The target is an unannotated protein from Actinomycetota, possibly a single domain of it.

Target sequence: MGQTAGMDRSNPSLGCTYFNQLSYRYVAGDADAILELDVTDDLRGPNGGVHAGITSVLADVAGAMAIAARTERGGATSSVSVHCLAPAKVGPLRATANMLRASKNSAIADVQVTDVGNDGRLVAVAHITCGLFAAS

Starting nanobody (VHH) sequence: QVQLQESGGGLVQPGGSLRLSCAASGSPFIFDFMGWYRQDPGKGRELVALIDIGGRANYAGSVKGRFTISRDNAKNTVYLEMSSLKPEDTAVYYCNALRFPTPSIFGAFWGQGTQVTVSS

This is the structural model for those sequences.
């Protein structure tokens, strides 16, 4: 247990993660996890594309959800490897995640990020490695 | 210690309805996602429905229009209203809850499962 007792997640100003303040949603589909993120102007860098850091956080969460679905365990990210292939400009961004392999206490997921509003253009690929907590 | 307990499974005829409930205990926090998976013997678990903290639901295509997921954050409970049930819906249904205290840390919690059998 790594949380402060009594934390109220219904109020995002009380130490909730900033990722829960992004306009993301889960999408059901043919992958271990699919997340979408709406692109708003505050996510853009000077060139108009979404900051690579935002794409990376989306991939991290999507990869973790895929690993959680397949291993039925919680965990912590140990590595985020992201290759940005094209500018992410229109949105929503769709992160499609599948677990590639799990070992006793670690797992790795593949995540592909597409720009749905730009004909599904592939904008990033990522690998997310997590250390796994003991089963609950 | 977080524990999830499902209830409401059973035997029902095709076209019938069931309501599954899953109550979480021992949790000082509200989960980011709660949902239901189902499993046939010898196969992996299939996502049925998932609902986020704000109540936004997503469904597998095979159940869309027939099943409704909802949650009561005050009771830390998730529900699955199943209608127009088919023999293909026969499975063990597992309650699932996910917690992301940060984007890089996640908790995953599961119930013990409840059997739903749809047969004439």
């Amino acid at each position: 247990m790594g949380q402060t007792a009594g934390m109220d997640r219904s109020n995002p100003s009380l130490g909730c993660t900033y990722f829960n303040q992004l306009s993301y949603r889960y999408v059901a589909g043919d992958a271990d996890a699919i997340l979408e993120l709406d692109v708003t102007d505050d996510l853009r860098g000077p060139n108009g594309g979404v900051h690579a850091g935002i794409t990376s956080v989306l991939a991290d969460v999507a990869g973790a959800m895929a690993i959680a679905a397949r291993t039925e365990r919680g965990g912590a990210t140990s590595s985020v490897s992201v290759h940005c292939l094209a500018p992410a400009k229109v949105g929503p961004l769709r992160a499609t995640a599948n677990m590639l392999r799990a070992s006793k206490n670690s797992a790795i997921a593949d995540v592909q990020v597409t720009d749905v509003g730009n004909d599904g253009r592939l904008v990033a690929v990522a690998h997310i490695t997590c250390g796994l907590f003991a089963a609950s | 210690q977080v524990q999830l307990q499902e209830s409401g499974g059973g035997l029902v005829q095709p076209g019938g309805s069931l309501r599954l409930s899953c109550a979480a205990s021992g949790s000082p926090f509200i989960f980011d996602f709660m949902g239901w998976y189902r499993q046939d013997p010898g196969k992996g678990r299939e996502l049925v429905a998932l609902i986020d903290i704000g109540g936004r639901a997503n469904y597998a295509g095979s159940v869309k229009g027939r099943f409704t997921i909802s949650r009561d954050n005050a009771k830390n409970t998730v529900y699955l209203e199943m209608s127009s049930l088919k023999p293909e819906d026969t499975a063990v249904y597992y309650c699932n809850a996910l917690r992301f205290p940060t984007p890089s840390i996640f908790g995953a919690f599961w119930g013990q499962g409840t059997q739903v059998t749809v047969s004439s």

The site on the target combines a largely nonpolar helical surface from Val57 to Ala68, strands carrying Tyr26 and Gly75 to Thr77, and loops bearing Arg9, Glu72 and Phe133. Numbering is sequential along each chain and follows no antibody scheme. Every structure and outcome described here is computed rather than measured.

## Step 1: Phe106Gly

The predicted standing of Phe106Gly is far below the starting design. In the binder's CDR3, Phe106 rests against target Ala64, Ala68, Gly74, Gly75 and Cys130, and forms a backbone hydrogen bond with Gly75. With glycine, the binder cannot be placed reliably. These small target residues probably leave a hollow that the ring fills.

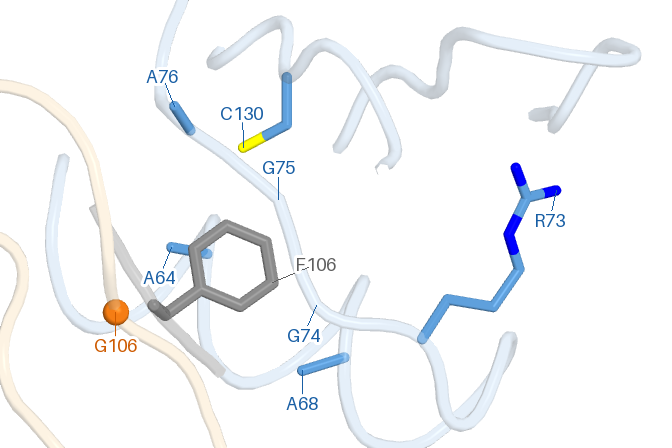
Phe106Gly, with the old side chain gray, the new residue orange, and target residues including Ala64, Ala68 and Cys130 blue. These views use one predicted model apiece and draw its polar contacts as dashes; the text goes by what most predictions agree on, which may be fewer bonds.

## Step 2: Asp32Asn

Carrying Asp32Asn, the nanobody is expected to bind about as well as before. Its CDR1 loses a salt bridge to target Arg9, and the asparagine only grazes target Asn20, while binder Pro101 gains a backbone hydrogen bond with target Cys16. Either the bridge contributes little or the changes offset each other. The starting design stays.

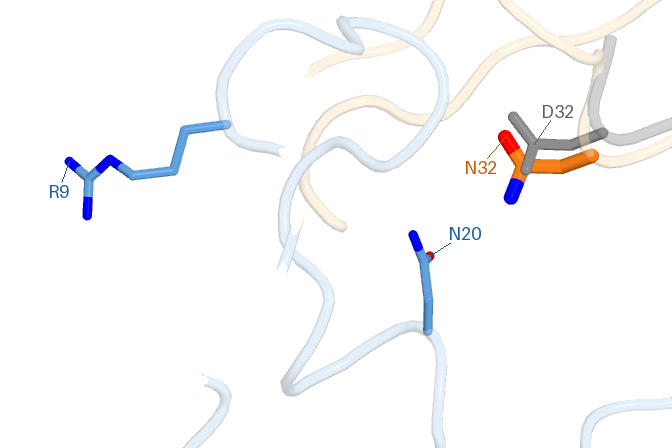
Asp32Asn with target Arg9 and Asn20.

## Step 3: Phe29Met/Thr102Pro

The predicted effect of Phe29Met/Thr102Pro is that binding gets much weaker. Neither original residue has a steady target contact, so lost contacts do not explain why no reliable complex emerges. Proline may distort CDR3, or Phe29 may support CDR1 from within. Both substitutions are dropped.

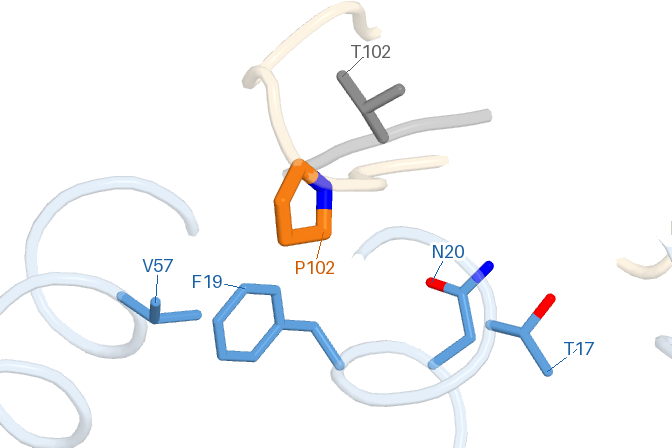
Thr102Pro with target Thr17, Phe19, Asn20 and Val57.

## Step 4: Pro103Trp/Ile105Thr

Computed against the best design so far, Pro103Trp/Ile105Thr is strongly negative for binding. Binder Pro103 sits against target Phe19 and Val57, whereas tryptophan finds no lasting partner. Ile105 touches target Phe133, and threonine meets target Ala76 instead. Either loss of nonpolar contact could be responsible, and neither substitution is kept.

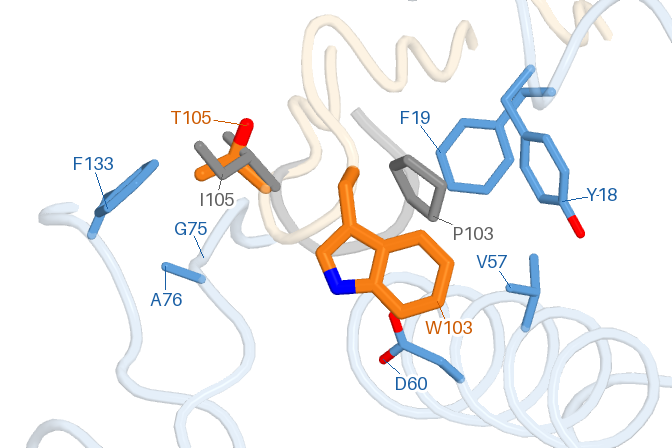
Pro103Trp/Ile105Thr with target Phe19, Val57, Ala76 and Phe133.

## Step 5: Ser104Tyr

Ser104Tyr is predicted to underperform the best design so far. Binder Ser104 hydrogen-bonds to target Asp60 and pairs its backbone with target Thr77. Tyrosine keeps the pairing and adds contact with Thr77, but the Asp60 bond goes, and binder Pro103 leaves target Phe19. A short hydroxyl side chain seems better placed for that carboxylate, and serine stays.

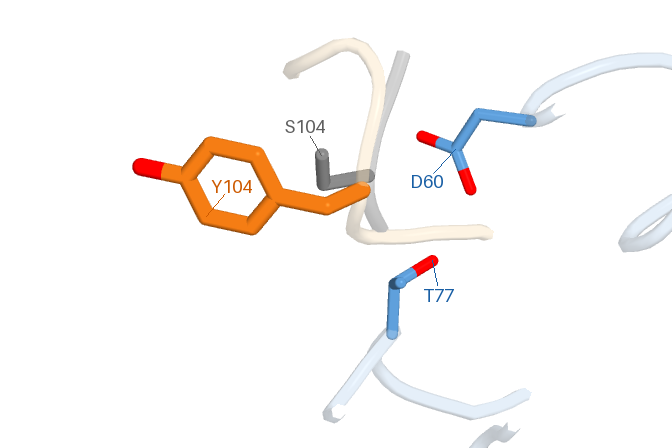
Ser104Tyr with target Asp60 and Thr77.

## Step 6: Pro103Tyr

Carrying Pro103Tyr, the nanobody is expected to be a far weaker binder. Where proline nestled against target Phe19 and Val57, tyrosine gives no dependable bound arrangement and is discarded. This single substitution suggests that proline's compact ring, its backbone restraint or both matter here.

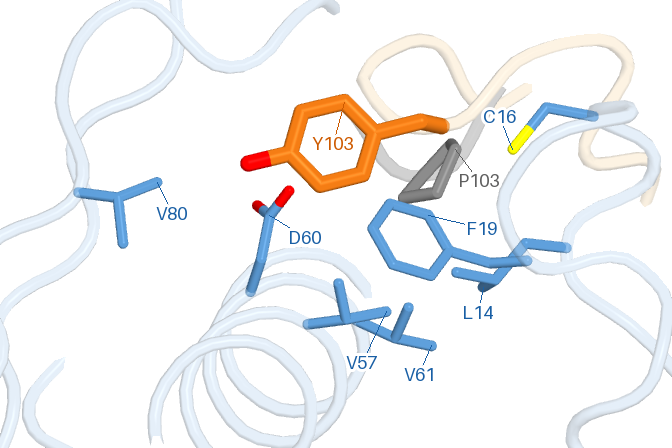
Pro103Tyr with target Cys16, Phe19, Val57 and Asp60.

## Step 7: Pro103Val/Ser104Leu

The modelled effect of Pro103Val/Ser104Leu is much weaker binding. The original pair engages target Phe19, Val57, Asp60 and Thr77, but the new complex is too uncertain to assign contacts. Valine lacks proline's backbone restraint and leucine lacks serine's hydroxyl, so either could contribute. The pair is dropped.

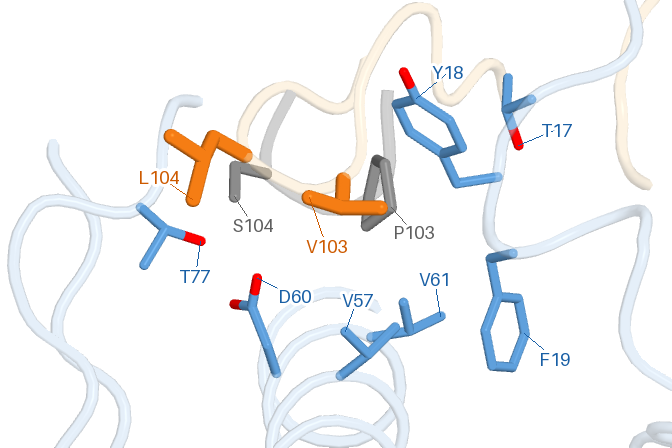
Pro103Val/Ser104Leu with target Phe19, Val57, Asp60 and Thr77.

## Step 8: Ala108Leu

Computed against the best design so far, Ala108Leu is positive for binding. The CDR3 alanine touches only target Arg73, while leucine also reaches Ala68 and Glu72. The broader packing apparently outweighs the loss of a salt bridge between binder Arg45 and target Glu72. Ala108Leu is carried forward.

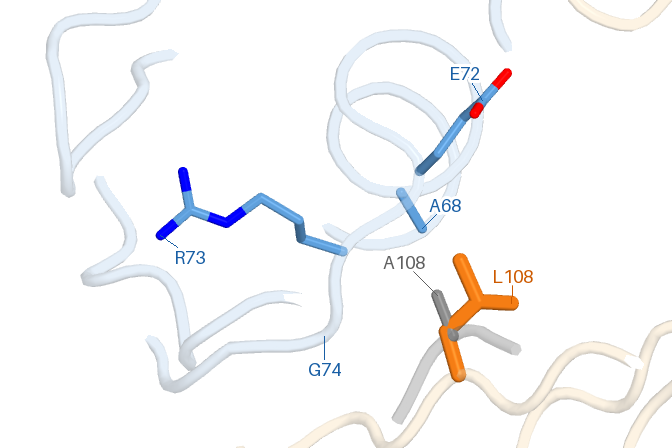
Ala108Leu with target Ala68, Glu72 and Arg73.

## Step 9: Asp52Asn/Arg56Val

In predicted standing, Asp52Asn/Arg56Val falls far below the best design so far. In CDR2, Asp52 only brushes the target, and asparagine adds a hydrogen bond to the target's Tyr24 backbone. Valine keeps Arg56's contact with target Arg25 without the like charge. Both look favorable locally, so these contacts do not explain the result, although binder Trp110 does lose its packing against target Glu72. Neither is kept.

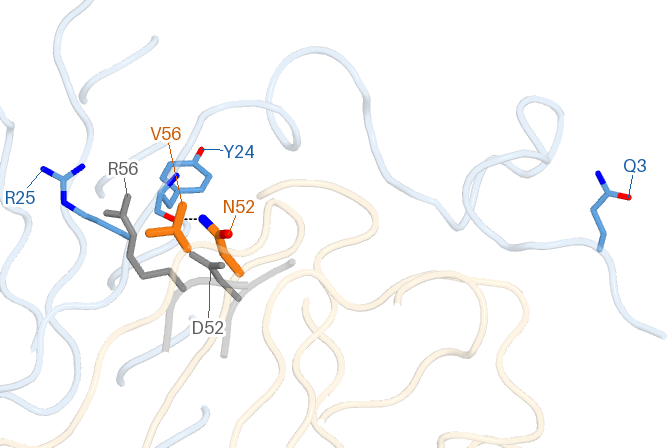
Asp52Asn/Arg56Val with target Gln3, Tyr24 and Arg25.

## Step 10: Ile53Asp/Gly54Arg

Carrying Ile53Asp/Gly54Arg, the nanobody is predicted to be a stronger binder. In CDR2, Ile53 hardly reaches target Arg9, whereas aspartate lies against it and forms a salt bridge. Gly54 has no steady contact, whereas arginine touches and hydrogen-bonds to target Ser23. Both polar additions plausibly help, though their shares cannot be separated. The pair is carried forward with Ala108Leu.

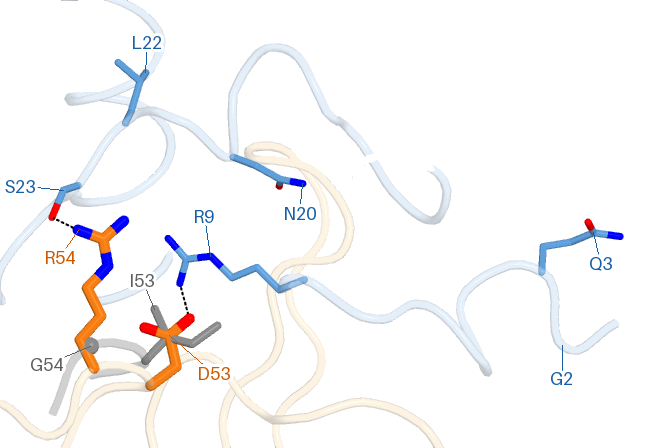
Ile53Asp/Gly54Arg with target Arg9, Asn20 and Ser23.

## Step 11: Ser104Leu

The expected effect of Ser104Leu is that binding gets weaker. Like tyrosine, leucine preserves the backbone pairing with target Thr77 and leans on that residue, but gives up the bond to target Asp60. Binder Thr102 also loses contact with target Cys16. The loss shared with step 5 points to the Asp60 bond as important, and serine remains.

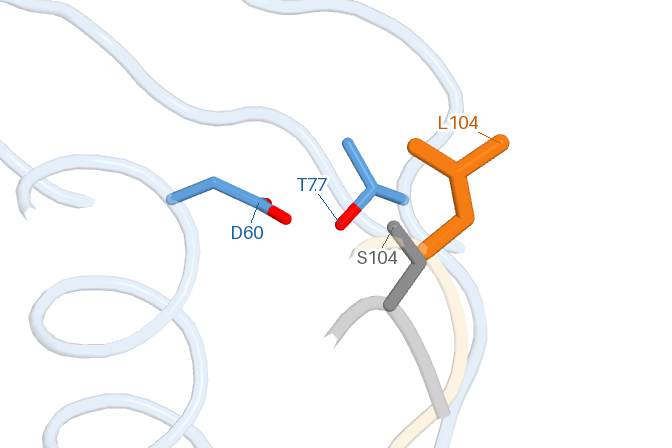
Ser104Leu with target Asp60 and Thr77.

## Step 12: Ser104Ile/Leu108Tyr

The computed outcome of Ser104Ile/Leu108Tyr is strongly negative for binding. Isoleucine holds on to target Thr77 but lacks the Asp60 bond, and tyrosine exchanges target Arg73 for Ala69. Binder Arg45 regains its salt bridge, but Thr102 leaves target Cys16, Pro103 leaves target Val57, and Trp110 loses a hydrogen bond to the target's Glu72 backbone. The two larger side chains may shift the loop, and both are dropped.

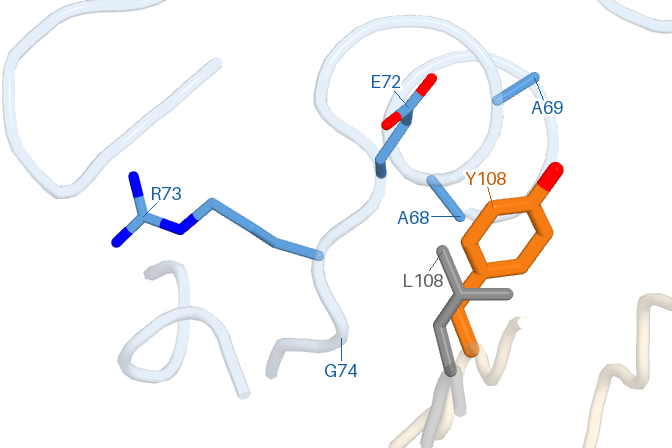
Leu108Tyr with target Ala68, Ala69, Glu72 and Arg73.

## Step 13: Gly107Leu

Gly107Leu is predicted to outperform the best design so far. The CDR3 glycine makes no lasting contact, while leucine lies against target Phe133, the ring that binder Ile105 also touches. Covering more of this nonpolar surface probably explains the gain. The substitution is carried forward.

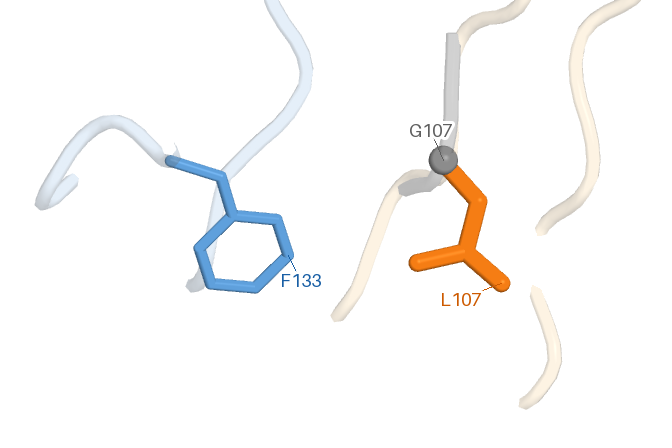
Gly107Leu with target Phe133.

## Step 14: Phe33Val

Carrying Phe33Val, the nanobody is expected to bind far more weakly. In CDR1, Phe33 rests on target Met65, while valine touches target Tyr26 instead. Binder Leu47 loses Tyr26 and Arg54 loses its hydrogen bond to target Ser23, although Asn58 gains target Ala28. The large ring may keep this face of the binder seated, and it stays.

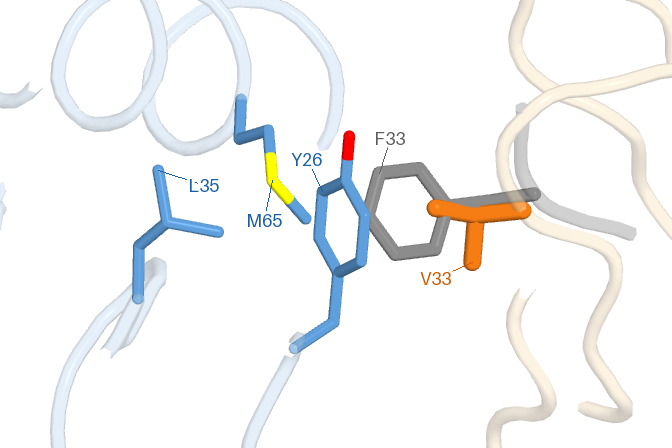
Phe33Val with target Tyr26, Leu35 and Met65.

## Step 15: Leu50Asp/Phe100Asp

The predicted effect of Leu50Asp/Phe100Asp is that binding gets much weaker. Binder Leu50 covers target Tyr26, and Phe100 covers target Val61, Ala64 and Met65. With the aspartates, no trustworthy complex emerges. Burying charge against these largely nonpolar surfaces is probably costly, though neither substitution is tested alone. Both are discarded.

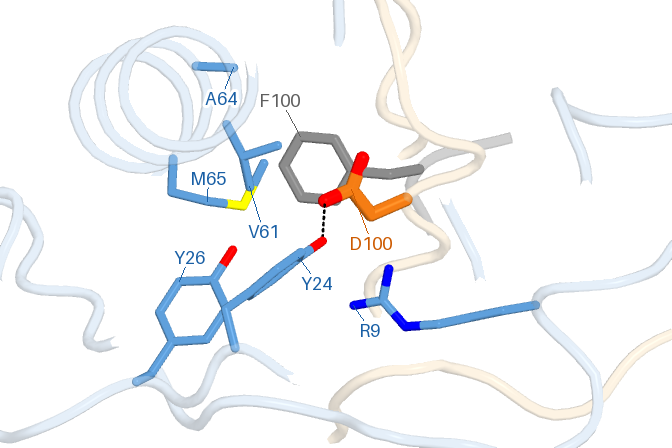
Phe100Asp with target Tyr26, Val61, Ala64 and Met65.

## Step 16: Leu50Gln/Leu107Val

Computed against the best design so far, Leu50Gln/Leu107Val is strongly negative for binding. Glutamine still meets target Tyr26, but the shorter valine only skims target Gly74 and Phe133, and binder Pro103 loses target Phe19. Added polarity at position 50, reduced reach at 107 or both may be responsible. The leucines stay.

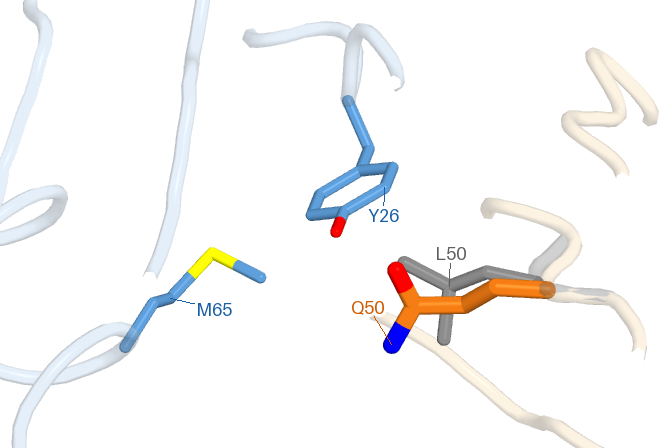
Leu50Gln with target Tyr26 and Met65.

## The final design

The best design overall carries Ile53Asp/Gly54Arg/Gly107Leu/Ala108Leu. It is predicted to bind far better than the start, with a confidently modelled interface.

Final sequence: QVQLQESGGGLVQPGGSLRLSCAASGSPFIFDFMGWYRQDPGKGRELVALIDDRGRANYAGSVKGRFTISRDNAKNTVYLEMSSLKPEDTAVYYCNALRFPTPSIFLLFWGQGTQVTVSS

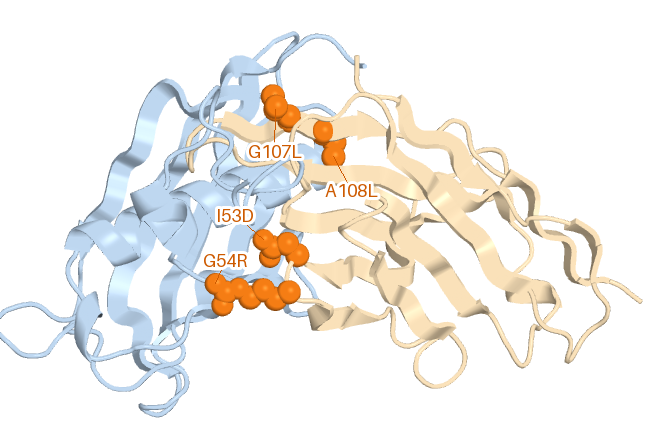
The whole final complex, with the target pale blue, the binder pale orange and the side chains that differ from the start as orange spheres.

## What this target wants from a binder

The predictions favor a mostly nonpolar CDR3 with side chains sized to their surroundings. Single substitutions support the binder's aromatic Phe106 among the small target residues around Ala64 and Gly75, and compact Pro103 against target Phe19 and Val57. They also support small, polar Ser104 at target Asp60 and, in CDR1, Phe33 against target Met65. Nonpolar Leu50 and Phe100 appear to suit target Tyr26 and the helix, though that evidence comes from paired substitutions.

The predicted gains come from binder positions that start with little or no contact. Leucines at 107 and 108 reach target Phe133 and the patch of Ala68, Glu72 and Arg73, while Asp53 and Arg54 together supply polar partners for target Arg9 and Ser23.

The predictions disfavor removing the rings at binder positions 33 and 106, adding bulk at 103 or 104, and probably placing charge against the nonpolar surfaces. They also caution against judging by charges alone: the Asp32 salt bridge goes with little change, and the variant that removes the like charge beside target Arg25 fares far worse.